Editing a minibinder against a TubC N-terminal docking domain-containing protein

The target is a TubC N-terminal docking domain-containing protein from Halobacillus.

Target sequence: MSAGEIIRLVENEGCSLEAMNGRLKITQGERLDPSLVEWVKKNKAEIVAVLNRDKEAQGIGFLVGLYGSIYMQSLGKRSHVYLEDMSEWWELRRETYTETASYSKILAKGTFPDVLQRASSYFNYIKGVSA

Starting binder: MKFRIFLFRDGGKKRAYIISPTAVLDIYAPKYGIEIIFYSIDSDKPQLYKLPFPDDNVSEEDLVKIAKKFLEKKGYSDFYLFK

This is the structural model for those sequences.
């Protein structure tokens, strides 16, 4: 069971996980099935890593997807930016919708830190900070 | 018509953002029911809806069903949601 799946199962029970300084807290953890608590304990390091990664993405404006290690930020009604784990690379892409079609443009591929930095630069560019 | 559904976490609660060229739904599931903010291309102002929900824990499937029912009530008939 992946760390992302464990986090999702915990949250489906109405609980939450929080990482602070490498430590892991389960809010309302008494509601969880004991076997799920044991899976959290066995996978603590991986869960902390995912929660920290989520926090980094949130720090530049991404929403944290529930499935598949994906992040999204809306640029407007018709255009959105996704940061997604494609298994062998992280992909930053922009999707734009028209009345008849959707268009996808890959902005970057690479490691999570590299692609996140490219996302940060892209968001600063579209805000006009460099203009 | 296609609506992209993005299910996301927000402080241990689930939210859904449903997106098309003409409408956006922001669905939030607090303990007491469901809150929906509806943005339409035909309106200058968002519309807020508060709906009852019988459980204190909204599932992912519940959010999808709520989104579909809301869009149907708004007159959308030939649509589907995709992730």
């Amino acid at each position: 069971m992946s760390a992302g799946e464990i986090i999702r199962l915990v949250e489906n029970e109405g609980c939450s996980l929080e990482a602070m300084n490498g430590r892991l807290k389960i809010t309302q953890g008494e509601r969880l099935d004991p076997s799920l608590v044991e899976w959290v304990k066995k996978n603590k390091a991986e869960i902390v890593a995912v929660l920290n990664r989520d926090k980094e993405a949130q720090g530049i404006g991404f929403l944290v997807g529930l499935y598949g290690s994906i992040y999204m930020q809306s640029l407007g009604k018709r255009s959105h930016v996704y940061l997604e784990d494609m298994s062998e690379w992280w992909e930053l892409r922009r999707e734009t919708y028209t009345e008849t079609a959707s268009y996808s443009k890959i902005l970057a591929k690479g490691t999570f830190p590299d692609v996140l930095q490219r996302a940060s630069s892209y968001f600063n560019y579209i805000k006009g900070v460099s203009a | 018509m296609k609506f992209r559904i993005f299910l996301f976490r927000d402080g241990g609660k689930k939210r859904a953002y449903i997106i098309s060229p003409t409408a956006v739904l922001d669905i939030y599931a607090p303990k007491y029911g469901i809150e929906i903010i509806f943005y339409s291309i035909d309106s200058d102002k968002p519309q807020l809806y508060k709906l009852p929900f019988p459980d204190d824990n909204v599932s992912e499937e519940d959010l999808v069903k709520i989104a579909k029912k809301f869009l149907e009530k708004k007159g959308y008939s030939d649509f589907y949601l995709f992730k």

All structures and binding outcomes here are computed predictions, and none has been tested by experiment.

1. The binder is altered by R4L/I19N, and its predicted grip on the target loosens greatly. In the parent sequence, Arg4 on the first strand forms a salt bridge with target Glu95 and a hydrogen bond with Tyr82, while Ile19 on the second strand rests against target His80. Leucine cannot pair with an acid, and asparagine offers little nonpolar surface. The mutant has no reliable modelled placement, so either edit could be responsible.

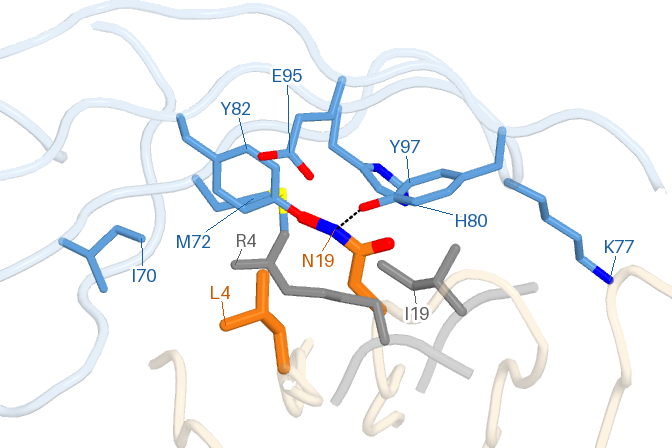
R4L/I19N near target His80, Tyr82 and Glu95, with old side chains gray, new ones orange and target residues blue. The close-ups each come from a single predicted structure, whose polar contacts are dashed; a bond that most other predictions lack is treated as absent in the text.

2. With R4N/R9E, the binder is predicted to bind far less readily. Its Arg9, also on the first strand, normally forms salt bridges with target Glu11 and Asp54 and a backbone hydrogen bond with Val64. Glutamate would face those acids with a like charge, while Asn4 gives up the charge that pairs with target Glu95. Both are plausible reasons why no dependable complex emerges.

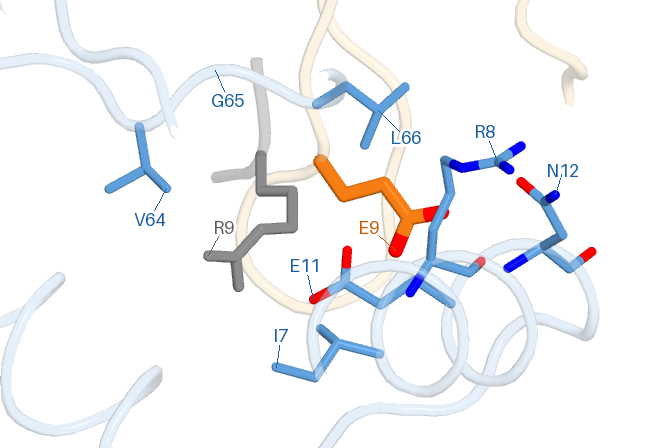
R9E, laid onto the parent's pose, near target Ile7, Glu11 and Val64.

3. The F8W/I19K substitutions reduce predicted affinity. Binder Phe8, on the first strand, lies against target Leu63. Tryptophan needs more room there, and Lys19 brings a charge to a nonpolar contact with target His80. The mutant's position on the target is uncertain, leaving both explanations tentative.

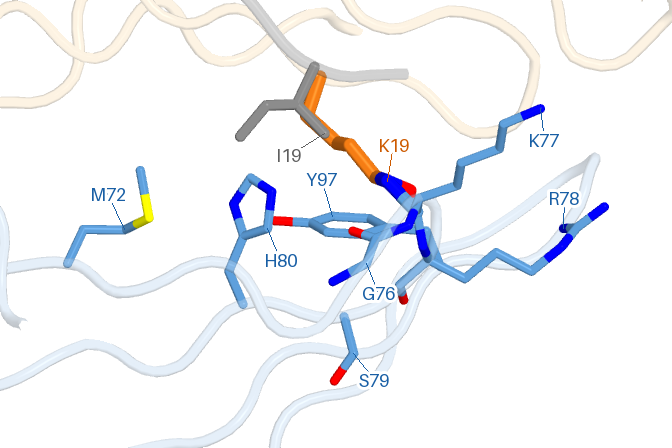
I19K near target Met72, His80 and Tyr97.

4. For predicted binding, N57R/E60Y makes little difference. Binder Glu60, in the helix, had a salt bridge with target Arg8 and a hydrogen bond with Tyr67. Tyr60 instead hydrogen-bonds to target Glu11 and Asn12, keeping the contact with Leu66. In the nearby binder loop, Arg57 trades a hydrogen bond to the backbone of target Asn12 for a salt bridge with Glu13, but approaches the like-charged Arg31. Gains and losses seem to cancel, and the parent sequence stays.

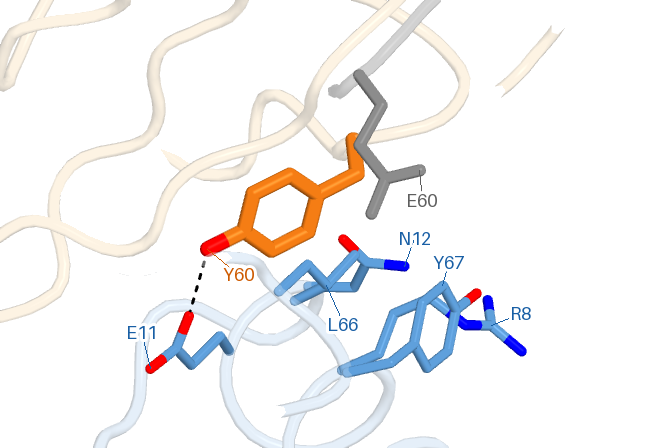
E60Y near target Arg8, Glu11, Asn12, Leu66 and Tyr67.

5. Against the target, Y17K/Y39W makes for a better predicted binder. On the second strand, Lys17 keeps tyrosine's contact with target Met72 and now hydrogen-bonds to Ser74, as suits a long chain with a polar tip. On the fourth strand, where Tyr39 had no lasting contact, the larger Trp39 reaches target Gly76 and Lys77. Binder Phe8 also gains contact with target Gly65 and Met72, while Phe6 loses Gly65 and Tyr71. Either edit may supply the benefit, and both enter the parent sequence.

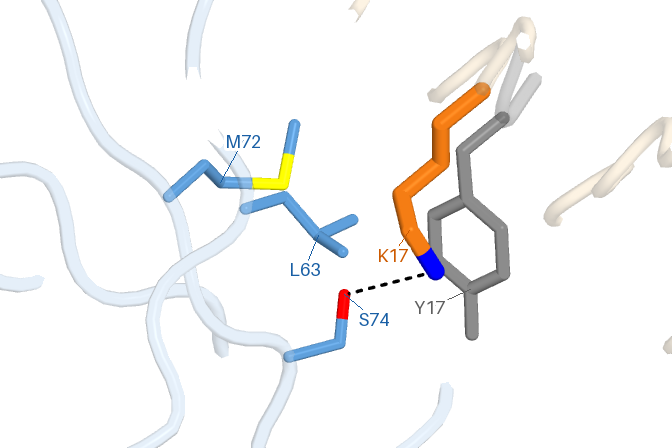
Y17K near target Leu63, Met72 and Ser74.

6. Once R4E/R9V is introduced, the modelled interaction weakens sharply. Binder Glu4 puts an acid where arginine paired with target Glu95 and, in this parent, hydrogen-bonded to Tyr97. Val9 suits a strand but has no charge to offer target Glu11 and Asp54. Losing these pairings probably explains why the mutant finds no convincing pose.

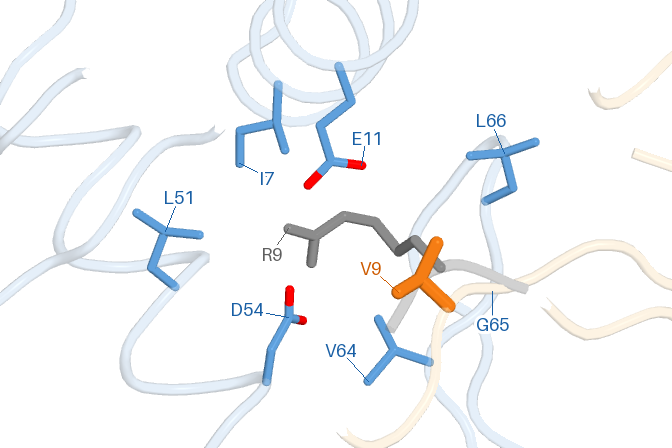
R9V, laid onto the parent's pose, near target Glu11, Asp54 and Leu66.

7. The binder is altered by M1F/R9E, which greatly loosens its predicted grip. No trustworthy complex results. Binder Met1 has no lasting target contact to lose, so suspicion falls on Glu9, which would replace attraction to target Glu11 and Asp54 with repulsion. An effect of Phe1 cannot be excluded.

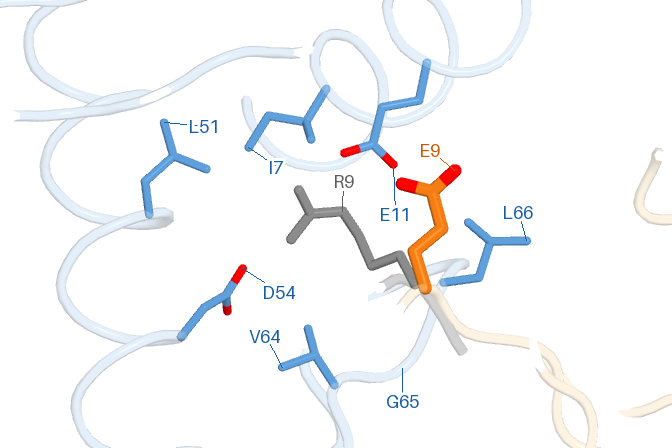
R9E, laid onto the parent's pose, near target Glu11, Leu51 and Asp54.

8. Carrying R4W/S20N, the binder is expected to bind far less readily, and its placement is unresolved. Binder Ser20, in a loop, only grazes target Tyr97, whereas Arg4 pairs with Glu95. Tryptophan could in principle lie against the nearby target tyrosines, but it cannot replace that charge, which is the likelier loss.

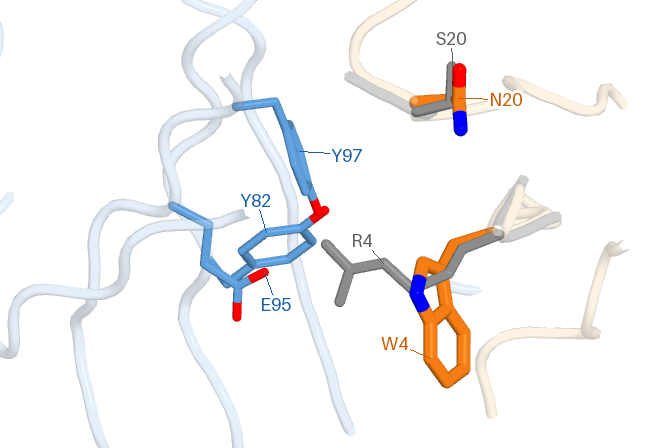
R4W/S20N near target Tyr82, Glu95 and Tyr97.

9. The F6L/F8W substitutions greatly reduce predicted affinity. In the parent sequence, Phe6 contacts target Met72 and Tyr82, and Phe8 covers Leu63, Val64, Gly65 and Met72. These side chains neighbor each other on one face of the first strand. Shrinking one and enlarging the other keeps that face hydrophobic but may spoil its shape, although there is no reliable pose to check.

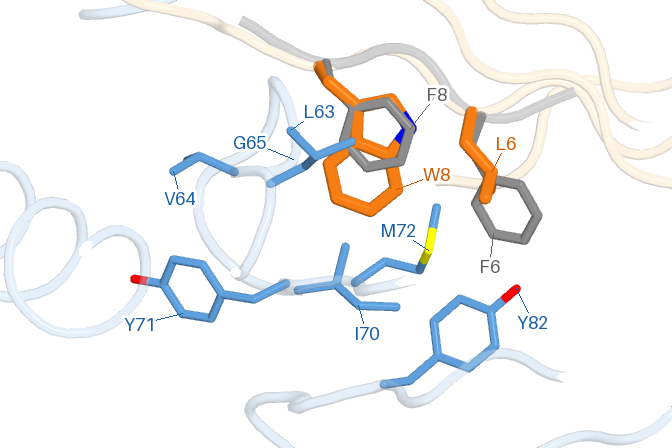
F6L/F8W near target Leu63, Gly65, Met72 and Tyr82.

10. For predicted binding, F8W/L81A is very harmful. This time a pose is available: binder Trp8 keeps target Leu63 but loses Val64, Gly65 and Met72. Binder Phe6 also leaves target Tyr82 and picks up Gly65. The larger ring apparently fits poorly, consistent with the earlier tryptophan mutants. Ala81, on the sixth strand, gives up only a glancing contact with target Tyr67, though it could also affect the binder's own packing.

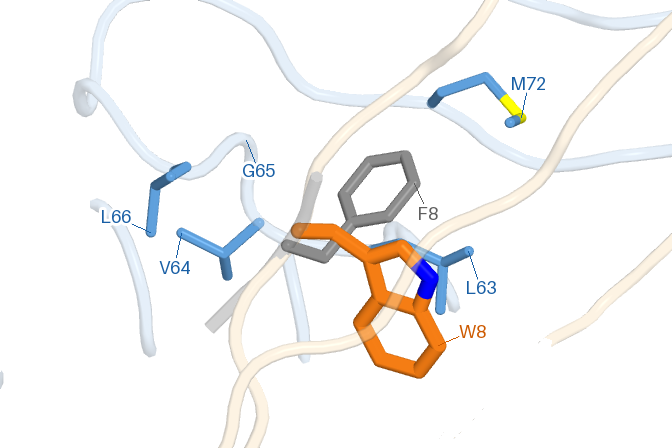
F8W near target Leu63, Val64, Gly65 and Met72.

11. Against the target, R9N/L81F makes for a worse predicted binder. Its Asn9 hydrogen-bonds to target Glu11 but loses arginine's salt bridges, the backbone bond to Val64 and the contacts with Ile7 and Leu66. Binder Phe8 slips off target Val64 and Gly65, and Phe81 finds no lasting partner. A short, neutral side chain seems a poor substitute for arginine.

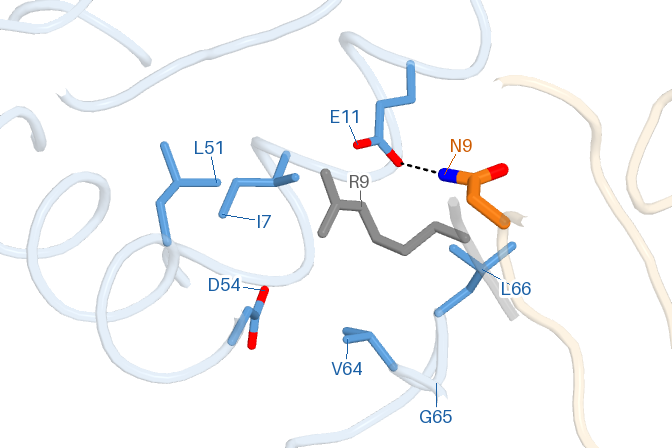
R9N near target Ile7, Glu11, Asp54 and Val64.

12. Once E60I/K83M is introduced, the predicted interaction weakens. Binder Ile60 loses glutamate's contacts with target Arg8, Leu66 and Tyr67, while the terminal Met83 touches Tyr67 just as lysine did. The bonds from binder Arg9 to target Glu11 and from binder Lys14 to target Asn12 also disappear. Position 60 is the likelier cause: isoleucine makes no replacement bonds, unlike the earlier tyrosine.

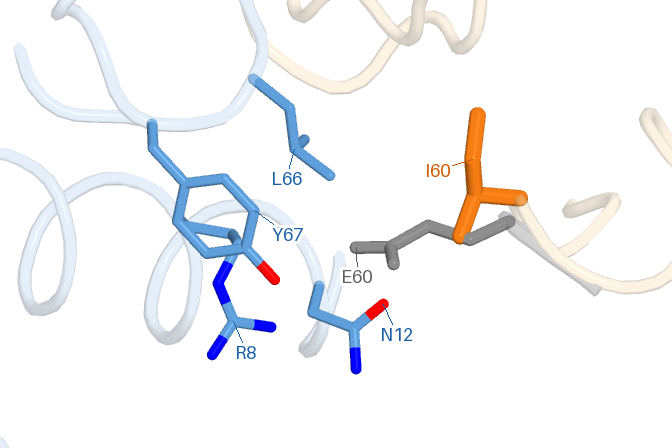
E60I near target Arg8, Leu66 and Tyr67.

13. The binder is altered by F6Y/I41V, and its predicted grip tightens. Its Tyr6 keeps the aromatic contacts with target Met72 and Tyr82. In a binder loop, Val41 retains the backbone hydrogen bond to target Lys77 and the contact with Arg78, but no longer touches Glu99. Binder Lys17 newly reaches target Leu63. These small shifts do not clearly explain the gain. Both edits join the parent sequence.

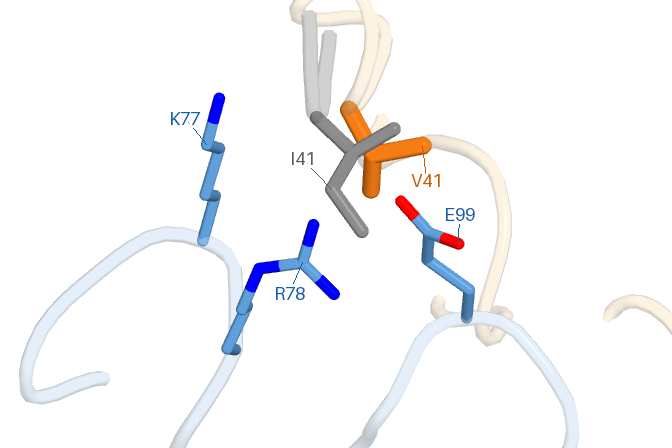
I41V near target Lys77, Arg78 and Glu99.

14. With I19V/P21N, the binder is predicted to bind more readily. Its Val19 gives up target Met72 but stays against His80 and Tyr97, remaining nonpolar where the earlier asparagine and lysine were not. In the following loop, Asn21 keeps proline's contact with target Tyr97 and adds a hydrogen bond to the backbone of Glu99, which proline cannot donate. Binder Tyr6 now hydrogen-bonds to target Tyr82 as well. The new bonds may account for the gain, and the pair is carried into the parent sequence.

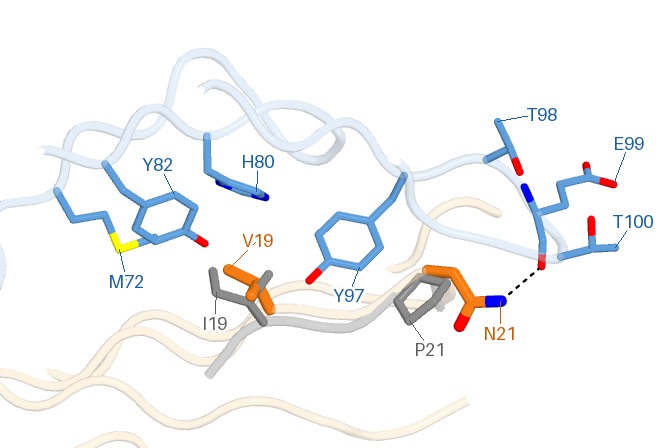
I19V/P21N near target His80, Tyr97 and Glu99.

15. The R9K/E60P substitutions reduce predicted affinity. Binder Lys9 preserves the salt bridges to target Glu11 and Asp54 and the backbone bond to Val64, losing only Leu66. Pro60 still touches target Leu66 but abandons Arg8 and Tyr67, and proline may also disturb the binder's helix. The larger contact loss is at position 60, but this mutant cannot clear lysine of blame.

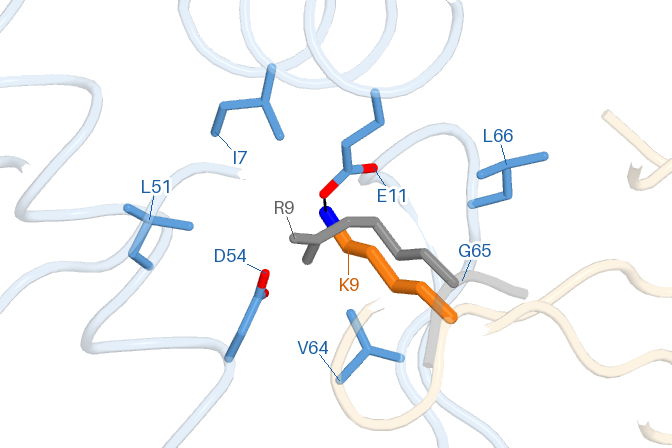
R9K near target Glu11, Asp54, Val64 and Leu66.

16. For predicted binding, R4V/S20G is very harmful, leaving no credible pose. Binder Val4 cannot form the salt bridge with target Glu95. Gly20 removes little contact, though it may make its loop more flexible. Every mutant lacking Arg4 has fared this way with various partner edits, which points to that charge without isolating it.

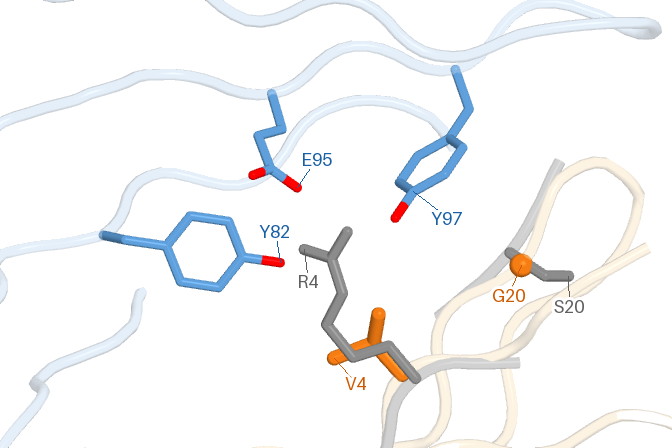
R4V/S20G, laid onto the parent's pose, near target Tyr82, Glu95 and Tyr97.

17. Against the target, F8L/R9N makes for a worse predicted binder. Its Leu8 retains target Leu63, Val64 and Met72 but misses Gly65. Asn9 keeps only the backbone bond to target Val64, losing the salt bridges with Glu11 and Asp54. The missing charge probably matters more, though the smaller side chain at position 8 may contribute.

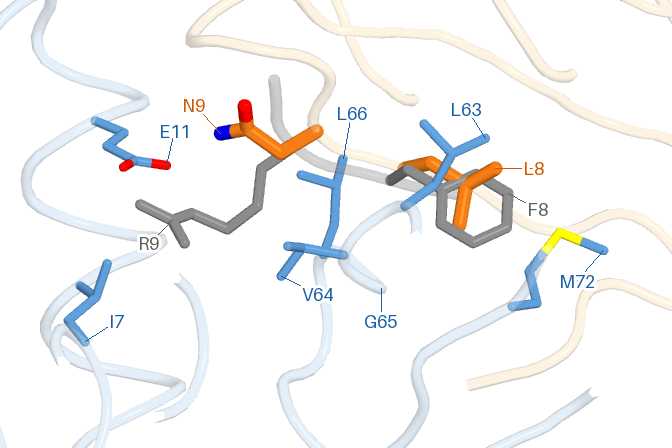
F8L/R9N near target Glu11, Leu63, Val64, Gly65 and Met72.

The best design overall is mutant 14, which carries F6Y/Y17K/I19V/P21N/Y39W/I41V. It is predicted to bind far better than the starting binder, and its interface is modelled with confidence.

Final binder: MKFRIYLFRDGGKKRAKIVSNTAVLDIYAPKYGIEIIFWSVDSDKPQLYKLPFPDDNVSEEDLVKIAKKFLEKKGYSDFYLFK

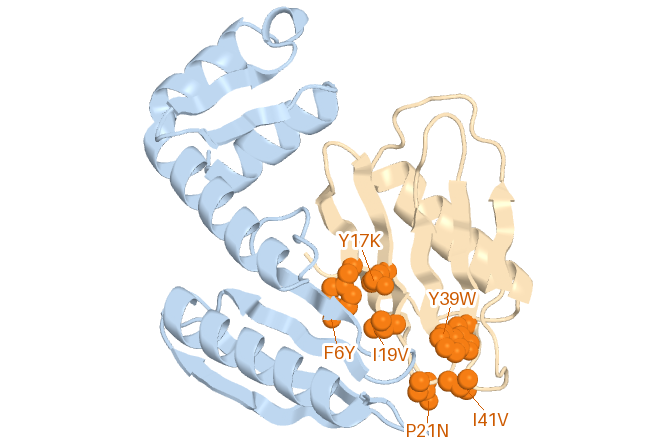
The whole final complex, with the target pale blue, the binder pale orange and side chains that differ from the start as orange spheres.

The predictions favor a binder whose first strand is held to the target by backbone hydrogen bonds, from binder Leu7 to target Leu66 and from binder Arg9 to target Val64. That strand should keep Arg4 opposite target Glu95 and Arg9 opposite Glu11 and Asp54. Between them, the models prefer an aromatic ring at position 6, against target Met72 and Tyr82, and phenylalanine at position 8, over Leu63 to Gly65. Binder position 60 appears to need a side chain capable of polar bonds, such as glutamate facing target Arg8 and Tyr67.

Around this core, the favored binder has Lys17 against target Leu63 and Met72, a small nonpolar Val19 against His80 and Tyr97, a hydrogen-bond donor at position 21 for the backbone of Glu99, and Trp39 and Val41 along Lys77 and Arg78. Because edits came in pairs, each individual preference is an inference. The predictions argue against neutral or acidic residues at binder positions 4 and 9, tryptophan at 8, asparagine or lysine at 19, and isoleucine or proline at 60.